# Antibody Fv variants against a heavy-metal-associated domain protein

The starting design was an antibody Fv seated against an acidic helix of a heavy-metal-associated domain-containing protein from Actinomycetota.

Target: MMKKVELVAEDISCNHCKMTIEKGISNVDGVSSVTVDIDAKSVSIDLDDDGTSVDALIAEMDELGYPAKLVQSS

Starting design: VH: QVQLVQSGAEVKKPGASVKVSCKASGYTDDDRRLHWVRQAPGQGLEWMGYIRPIYGITSYHQNFKDRVTMTRDTSISTAYMELSRLRSDDTAVYYCARKTNTHTIGFAMNIWGQGTTVTVSS VL: DIVMSQSPSSLSASVGDRVTITCKSSQSLLYAGGTSDVLAWYQQKPGKSPKLLIYWASKRLSGVPDRFSGSGSGTDFTLTISSLQPEDFATYYCQQSLDPWTFGQGTKLEIK

The two are predicted to dock like this:
């Protein structure tokens, strides 16, 4: 079962930000894909494990240096 | 994977300053928070603040903000905590700590330095 | 600051006993409107650095024996050791990470 999570992080500004976030989030258990849109300052995440929580993803974004807020969760 | 190695024990007089180092060995090139926590003899753990080592961003607990300075030297993967105007109740073991790249542990700290004993006595 | 109160302050028990340590926070530890509590448990042996056991109140760190478990939510949390072993002699601390970070005062566990 796939879940979709959309986060916004206002500190996303460049390709280095995108690479840092995509590498860090892709290593989280249950994440099947992650895409950063630099212009929208958004992070789109597909989850394939019901063990990963939105809180864990937001905490990981904070630890990567990109505090984030939930926009949408399916 | 990552190990934190701290500088050796220090004995200081009241009014002096102490600077404790924390060198990261192994794979360490990220901007994750490095925390400083102290423990007075027979007492519990007291959080002092953190530094993000790549950009040097700091956050200090209000009890220390006028006496503590946290810095780093990224060329040698080393962070520093300096505490000034020492008094006898600053006698403690000082730890640096951070989380590993285990991504789901939130803000918990699973990598700790060995501790640095600072003794402040006249 | 969020005050973390642990109970008991000290405890003596025998090998094989079930041991329960509690931690109460002065405020809810729920993170950012979610369902997860930002509460960790650490073990510290004399002369050693703290060792992380439990994170997110109930998640056991890889490599920690399964006799350790965490439970609770909101303001009331529990660490349980289901069958006490000789190597579990230590002081245990709970810790919250909302801001500023605070630790409980510790619970010293002595083996009879």
């Amino acid at each position: 079962m796939m879940k979709k999570v959309e986060l916004v992080a206002e500190d996303i500004s460049c390709n280095h930000c995108k690479m840092t976030i995509e590498k860090g989030i892709s290593n989280v258990d249950g994440v099947s894909s992650v895409t950063v849109d630099i212009d929208a300052k958004s992070v789109s995440i597909d989850l394939d494990d019901d063990g990963t929580s939105v809180d864990a993803l937001i905490a990981e974004m904070d630890e990567l240096g990109y505090p984030a807020k939930l926009v949408q969760s399916s | 994977q990552v190990q934190l190695v701290q500088s050796g024990a220090e004995v200081k007089k009241p009014g002096a300053s102490v600077k404790v180092s924390c060198k990261a060995s192994g794979y360490t090139d990220d901007d994750r928070r490095l925390h400083w926590v102290r423990q007075a003899p027979g007492q519990g753990l007291e959080w002092m603040g953190y530094i993000r080592p790549i950009y040097g961003i700091t956050s200090y607990h209000q009890n220390f903000k006028d006496r503590v300075t946290m810095t780093r030297d990224t060329s040698i993967s080393t962070a520093y905590m300096e505490l000034s105007r020492l008094r006898s109740d600053d006698t403690a073991v000082y730890y640096c700590a951070r989380k590993t790249n285990t991504h789901t542990i939130g803000f918990a700290m699973n990598i700790w330095g060995q501790g640095t004993t600072v003794t402040v006595s006249s | 600051d969020i005050v973390m109160s642990q109970s008991p302050s000290s405890l003596s028990a025998s090998v094989g006993d079930r041991v329960t340590i509690t931690c109460k926070s002065s405020q809810s530890l729920l993170y950012a409107g979610g369902t997860s509590d930002v509460l960790a448990w650490y073990q510290q042996k004399p002369g050693k650095s703290p060792k992380l056991l439990i994170y997110w109140a109930s998640k056991r760190l890889s490599g920690v024996p399964d006799r350790f478990s965490g439970s609770g939510s909101g303001t009331d949390f529990t660490l349980t050791i289901s069958s006490l072993q000789p190597e579990d002699f230590a002081t245990y601390y709970c810790q919250q990470s909302l801001d500023p970070w605070t630790f409980g005062q510790g619970t010293k566990l002595e083996i009879k």

Binder residues carry H: (heavy) or L: (light) and are numbered sequentially along each chain; unprefixed residues are the target's. H:Arg32, H:Arg33, H:Arg52 and H:Lys99 formed salt bridges with the cluster of Glu60, Asp62 and Glu63. H:Phe107, L:Tyr31 and L:Trp56 surrounded Ala59, while CDR-L1 hydrogen-bonded to Asp55. All structures and effects on binding were computed, and none was tested experimentally. Each mutant was built on and compared with the reference, the best design up to that point.

1. H:Thr102 to Lys and H:Thr104 to Pro changed CDR-H3, where the first threonine had no steady contact and the second rested on Val28. The mutant ranked better and became the reference. Proline kept the Val28 contact, and lysine grazed Asn27, Val28 and Asp29. A stiffer loop or added positive charge may have contributed.

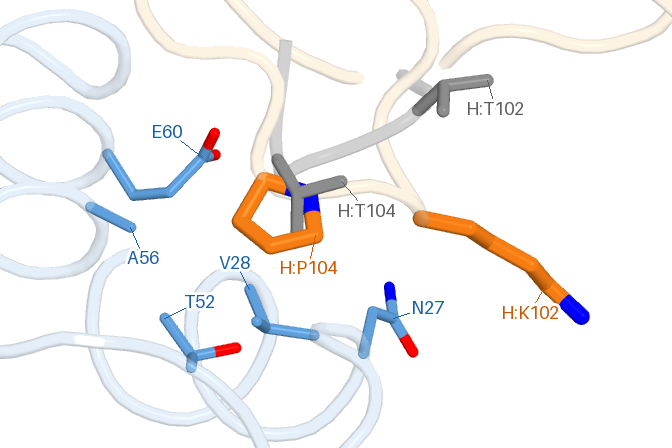
H:Thr102 to Lys and H:Thr104 to Pro (old side chains gray, new orange), with target Asn27, Val28 and Glu60 in blue. Here and below, any dashes link polar atoms that lie close in one sampled model; the text goes by what most predictions agree on, which may be fewer bonds.

2. L:Ala32 to Asn was paired with L:Ser36 to His. Alanine had brushed Asp55 and Ile58, and serine's backbone had bonded to Asp55. The pair ranked worse. Histidine bonded to Asp55, but asparagine found no steady partner, and L:Gly33 and L:Trp56 lost their Asp55 contacts, suggesting crowding.

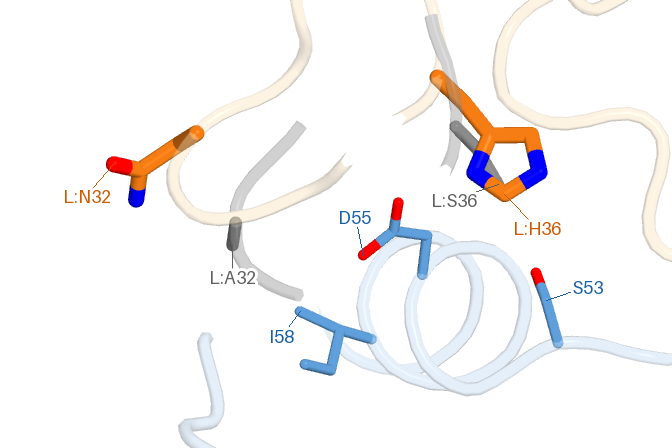
L:Ala32 to Asn and L:Ser36 to His, with Ser53, Asp55 and Ile58.

3. H:Pro104 to Tyr and L:Tyr31 to Leu replaced the proline on Val28 and the ring across Asp55, Ile58 and Ala59. Together they were expected to hurt. The pose shifted, the new tyrosine only skimmed Thr52, and leucine missed Ala59. Either change in shape could have spoiled the fit.

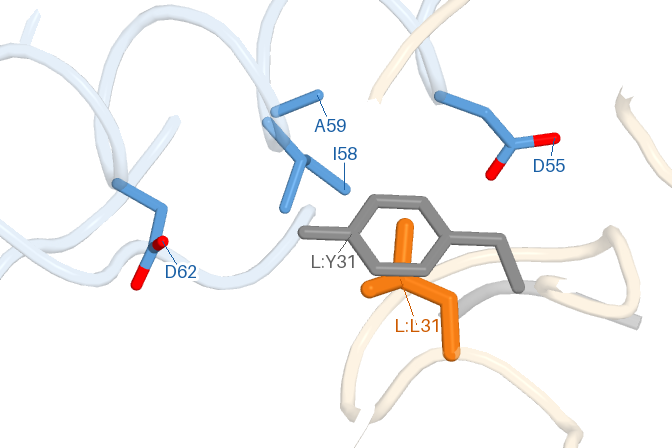
L:Tyr31 to Leu beside Asp55, Ile58 and Ala59.

4. H:Arg33 to Lys came with H:Arg52 to Tyr. The first arginine had salt-bridged Asp62 and Glu63, and the second had bonded to their backbone. This mutant ranked far worse. Lysine kept only the Asp62 bridge, while tyrosine lay along Glu63, Leu64 and Gly65, bonding to their backbone. Those contacts apparently could not replace the arginines' hold.

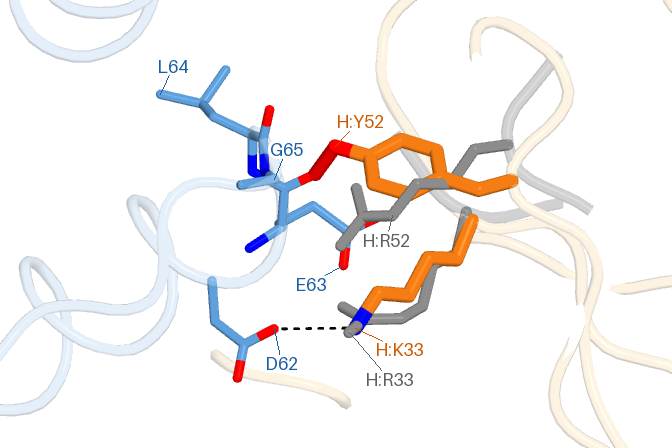
H:Arg33 to Lys and H:Arg52 to Tyr, with Asp62 through Gly65.

5. H:Arg32 to Asn and L:Tyr31 to Asn altered a salt-bridge partner of Glu60 and the ring covering Asp55, Ile58 and Ala59. The result ranked far worse. It could not be placed reliably on the target, perhaps because two anchors went at once.

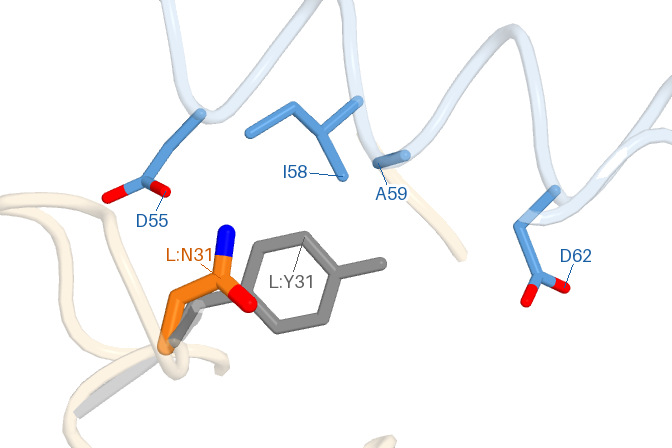
L:Tyr31 to Asn, overlaid on the reference pose, with Asp55, Ile58 and Ala59.

6. H:Arg33 to Asn was combined with H:Phe107 to Lys. Arginine had bridged Asp62 and Glu63, and phenylalanine had lain against both and Ala59. The swaps were expected to hurt. Asparagine still touched Glu63 without the bridges, and lysine paired with Asp62. That charge pair probably did not make up for the ring's packing.

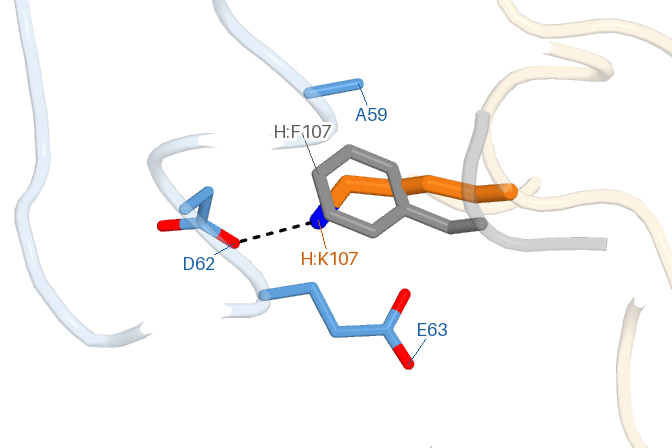
H:Phe107 to Lys beside Ala59, Asp62 and Glu63.

7. H:Arg33 to Gln changed the same bridging arginine, and L:Gly33 to Thr a residue whose backbone bonded to Asp55. The mutant ranked about level, so the reference stayed. Glutamine merely leaned on Glu63, and H:Arg52 lost its backbone bonds. In possible compensation, H:Arg32 and H:Lys99 bridged Glu63, while threonine met Val54 and added a bond to Asp55.

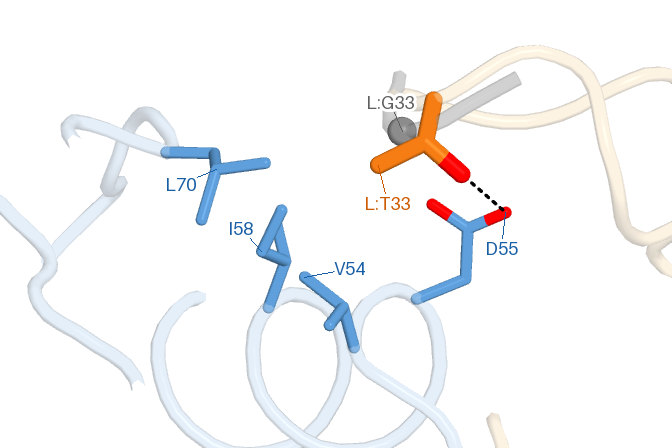
L:Gly33 to Thr with Val54, Asp55 and Ile58.

8. H:Gly106 to Ala added a methyl group where CDR-H3 lightly touched Ala59, Glu60 and Glu63. This single swap was expected to hurt badly. Alanine made no steady contact, H:Arg52 lost its bonds to the target backbone, and L:Tyr31 left Asp55. The loop probably needed glycine's small size or backbone freedom.

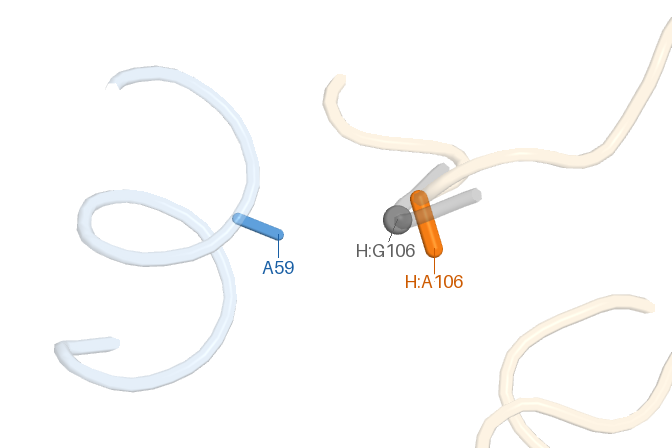
H:Gly106 to Ala next to Ala59.

9. H:Asp29 to Gln changed a CDR-H1 residue with no steady target contact. It ranked worse. Glutamine made none either, although hydrogen bonds to Glu63 and Asp55 disappeared elsewhere. Direct contacts did not explain the result.

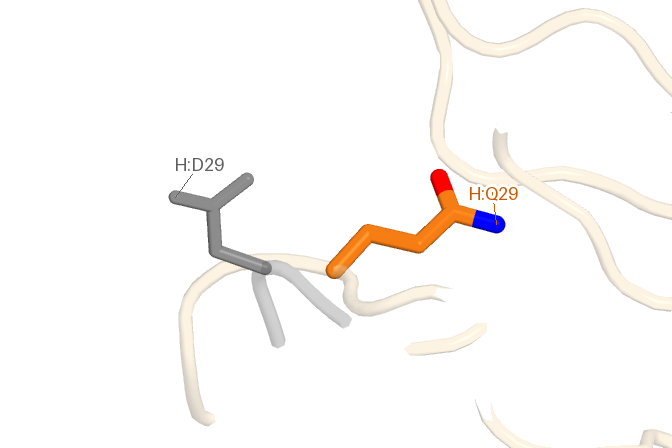
H:Asp29 to Gln, with the old binder overlaid on the new pose and no target residue close enough to draw.

10. H:Arg52 to Lys and H:Phe107 to Tyr modified the arginine bonded to the backbone of Asp62 and Glu63, and the ring against both and Ala59. The combination ranked worse. Lysine reached only Glu63; tyrosine bonded to Asp62 but left Glu63. Lysine may have been unable to span two backbone sites as arginine's broad tip did.

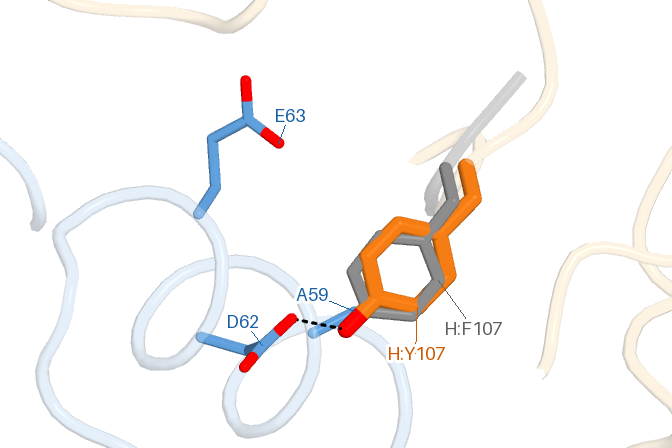
H:Phe107 to Tyr with Ala59, Asp62 and Glu63.

11. H:Lys102 to Asn and H:His103 to Thr replaced residues with glancing contacts, lysine to Asn27, Val28 and Asp29, and histidine to Asp29 and Glu60. The pair was expected to help and was carried forward. Asparagine settled against Gly24 and Asn27, while threonine grazed Glu60. Shorter side chains may have fitted this edge more closely.

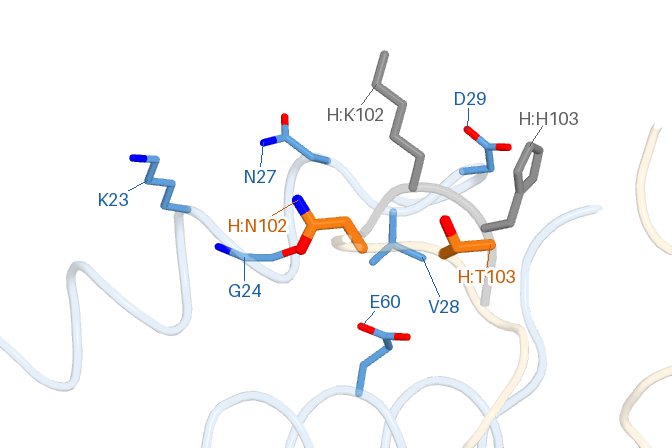
H:Lys102 to Asn and H:His103 to Thr, with Gly24, Asn27, Asp29 and Glu60.

12. H:Tyr55 to Ser removed a CDR-H2 ring that just reached His16. Ranking better, this mutant became the reference. Serine had no steady contact, but H:Asp30 met Leu64, H:Pro104 met Glu60, and H:Asn102 bonded to Asp29 backbone to backbone. Although CDR-L1 lost some bonding to Asp55, trimming the ring may have let the heavy chain settle.

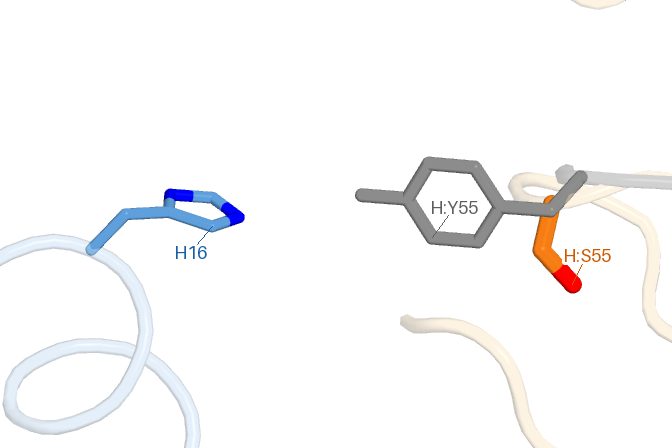
H:Tyr55 to Ser near His16.

13. H:Arg52 to Met accompanied H:Thr103 to His. Arginine had bridged Asp62 and bonded to the backbone there and at Glu63; threonine had brushed Asp29 and Glu60. The mutant ranked far worse. Histidine kept those light contacts, whereas methionine only skimmed Glu63, Leu64 and Gly65. Losing arginine's charge and hydrogen bonds was the likelier cause, though neither swap was tried alone.

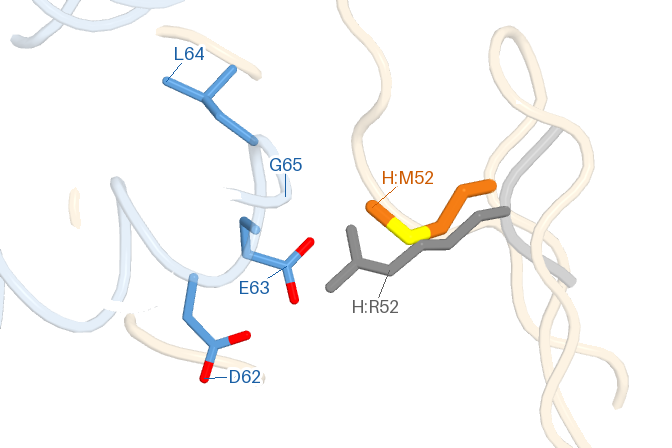
H:Arg52 to Met with Asp62 through Gly65.

14. L:Tyr31 to Phe took the hydroxyl off the ring on Asp55, Ile58 and Ala59. It was expected to make little difference and was not kept. Phenylalanine covered the same residues, suggesting that the ring mattered more than its hydroxyl.

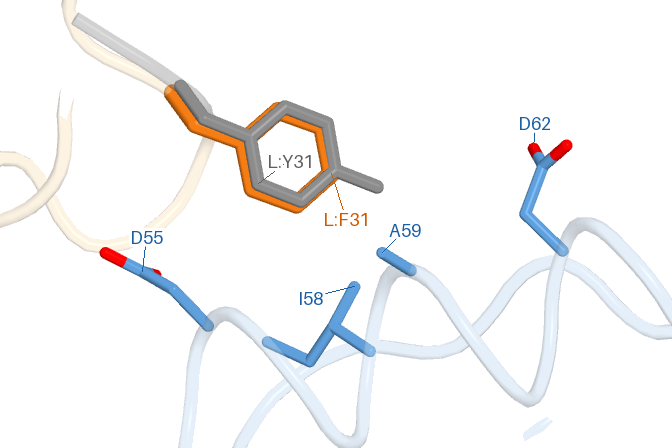
L:Tyr31 to Phe beside Asp55, Ile58 and Ala59.

15. H:Arg32 to Ala was joined by H:Phe107 to Tyr. Arginine had bridged Glu60 and touched Glu63 and Leu64; phenylalanine had covered Ala59, Asp62 and Glu63. The pair ranked worse. Tyrosine kept that packing and bonded to Asp62, while alanine contacted only Glu63. The lost bridge or a hydroxyl in a snug site may have been responsible.

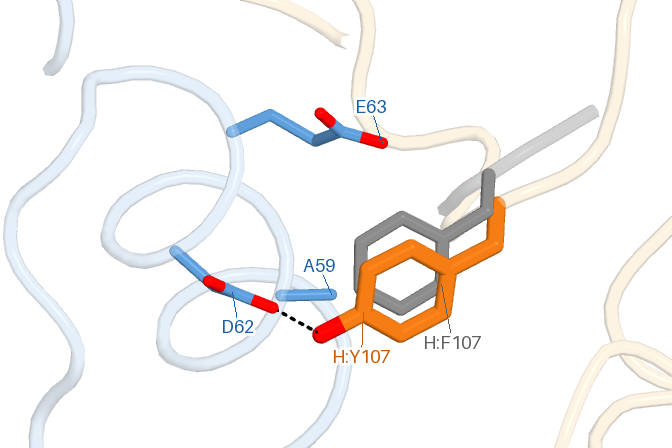
H:Phe107 to Tyr against Ala59, Asp62 and Glu63.

16. H:Lys99 to Arg and L:Ser36 to His enlarged the lysine that bridged Glu60 and touched Glu63, and the serine bonded to Asp55. They were expected to hurt. Both positions kept their contacts, and histidine added a bond to Ser53. However, H:Asn102 lost Asp29, H:Pro104 lost Glu60 and L:Trp56 lost Asp55, so the extra bulk may have displaced neighbors.

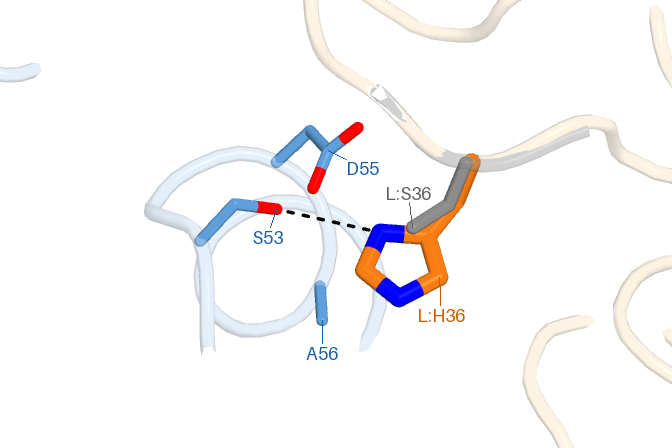
L:Ser36 to His, with the old binder overlaid on the new pose, near Ser53, Asp55 and Ala56.

17. L:Gly34 to Asn added a side chain where glycine had grazed Asp55. The ranking was essentially unchanged, and the reference stood. Asparagine rested on Asp55 while L:Thr35 lost its backbone bond there, possibly an even trade.

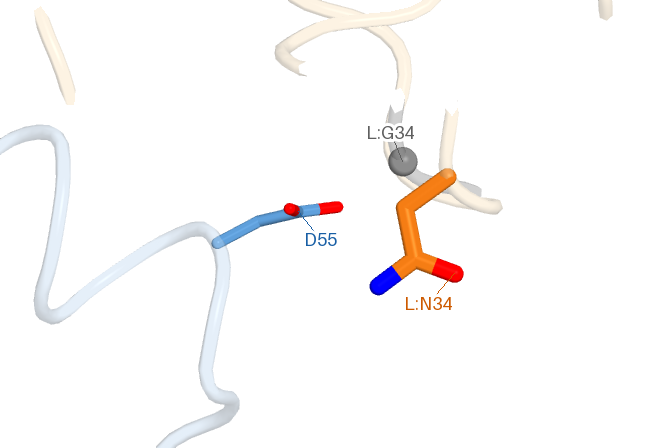
L:Gly34 to Asn beside Asp55.

The best design overall was mutant 12, which ranked far better than the start and had a confidently predicted interface. Its net swaps were H:Tyr55 to Ser, H:Thr102 to Asn, H:His103 to Thr and H:Thr104 to Pro.

Final design: VH: QVQLVQSGAEVKKPGASVKVSCKASGYTDDDRRLHWVRQAPGQGLEWMGYIRPISGITSYHQNFKDRVTMTRDTSISTAYMELSRLRSDDTAVYYCARKTNNTPIGFAMNIWGQGTTVTVSS VL: DIVMSQSPSSLSASVGDRVTITCKSSQSLLYAGGTSDVLAWYQQKPGKSPKLLIYWASKRLSGVPDRFSGSGSGTDFTLTISSLQPEDFATYYCQQSLDPWTFGQGTKLEIK

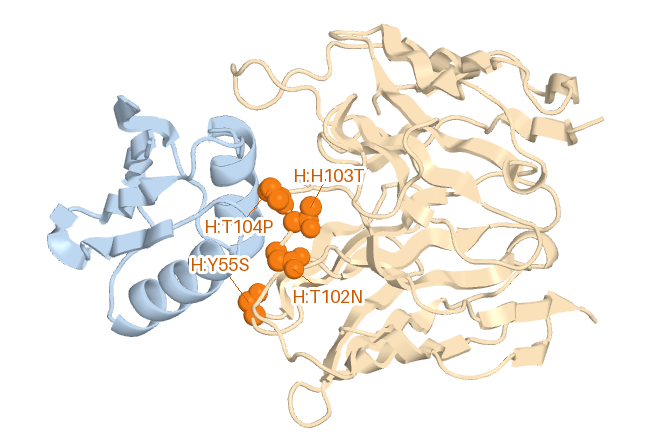
The final complex, with the target pale blue, the binder pale orange and side chains differing from the start as orange spheres.

The predictions favored positive charge facing the acidic helix: H:Arg32 and H:Lys99 at Glu60, and H:Arg52 at Asp62 and the adjoining backbone. H:Arg33 bridged Asp62 and Glu63, though glutamine was tolerated there in one pair of swaps. Around Ala59 they favored aromatic rings, namely H:Phe107, L:Trp56 and either Tyr or Phe at L:31, with the small L:Ser36 bonding to Asp55. At the rim, they preferred compact residues at H:55, H:102 and H:103, with proline at H:104.

The clearest things to avoid were a side chain at H:Gly106 and glutamine in place of H:Asp29. Paired swaps also argued against replacing H:Arg32, H:Arg52 or H:Phe107, removing the ring at L:31, or putting histidine at L:36, even where the newcomer made extra modeled contacts.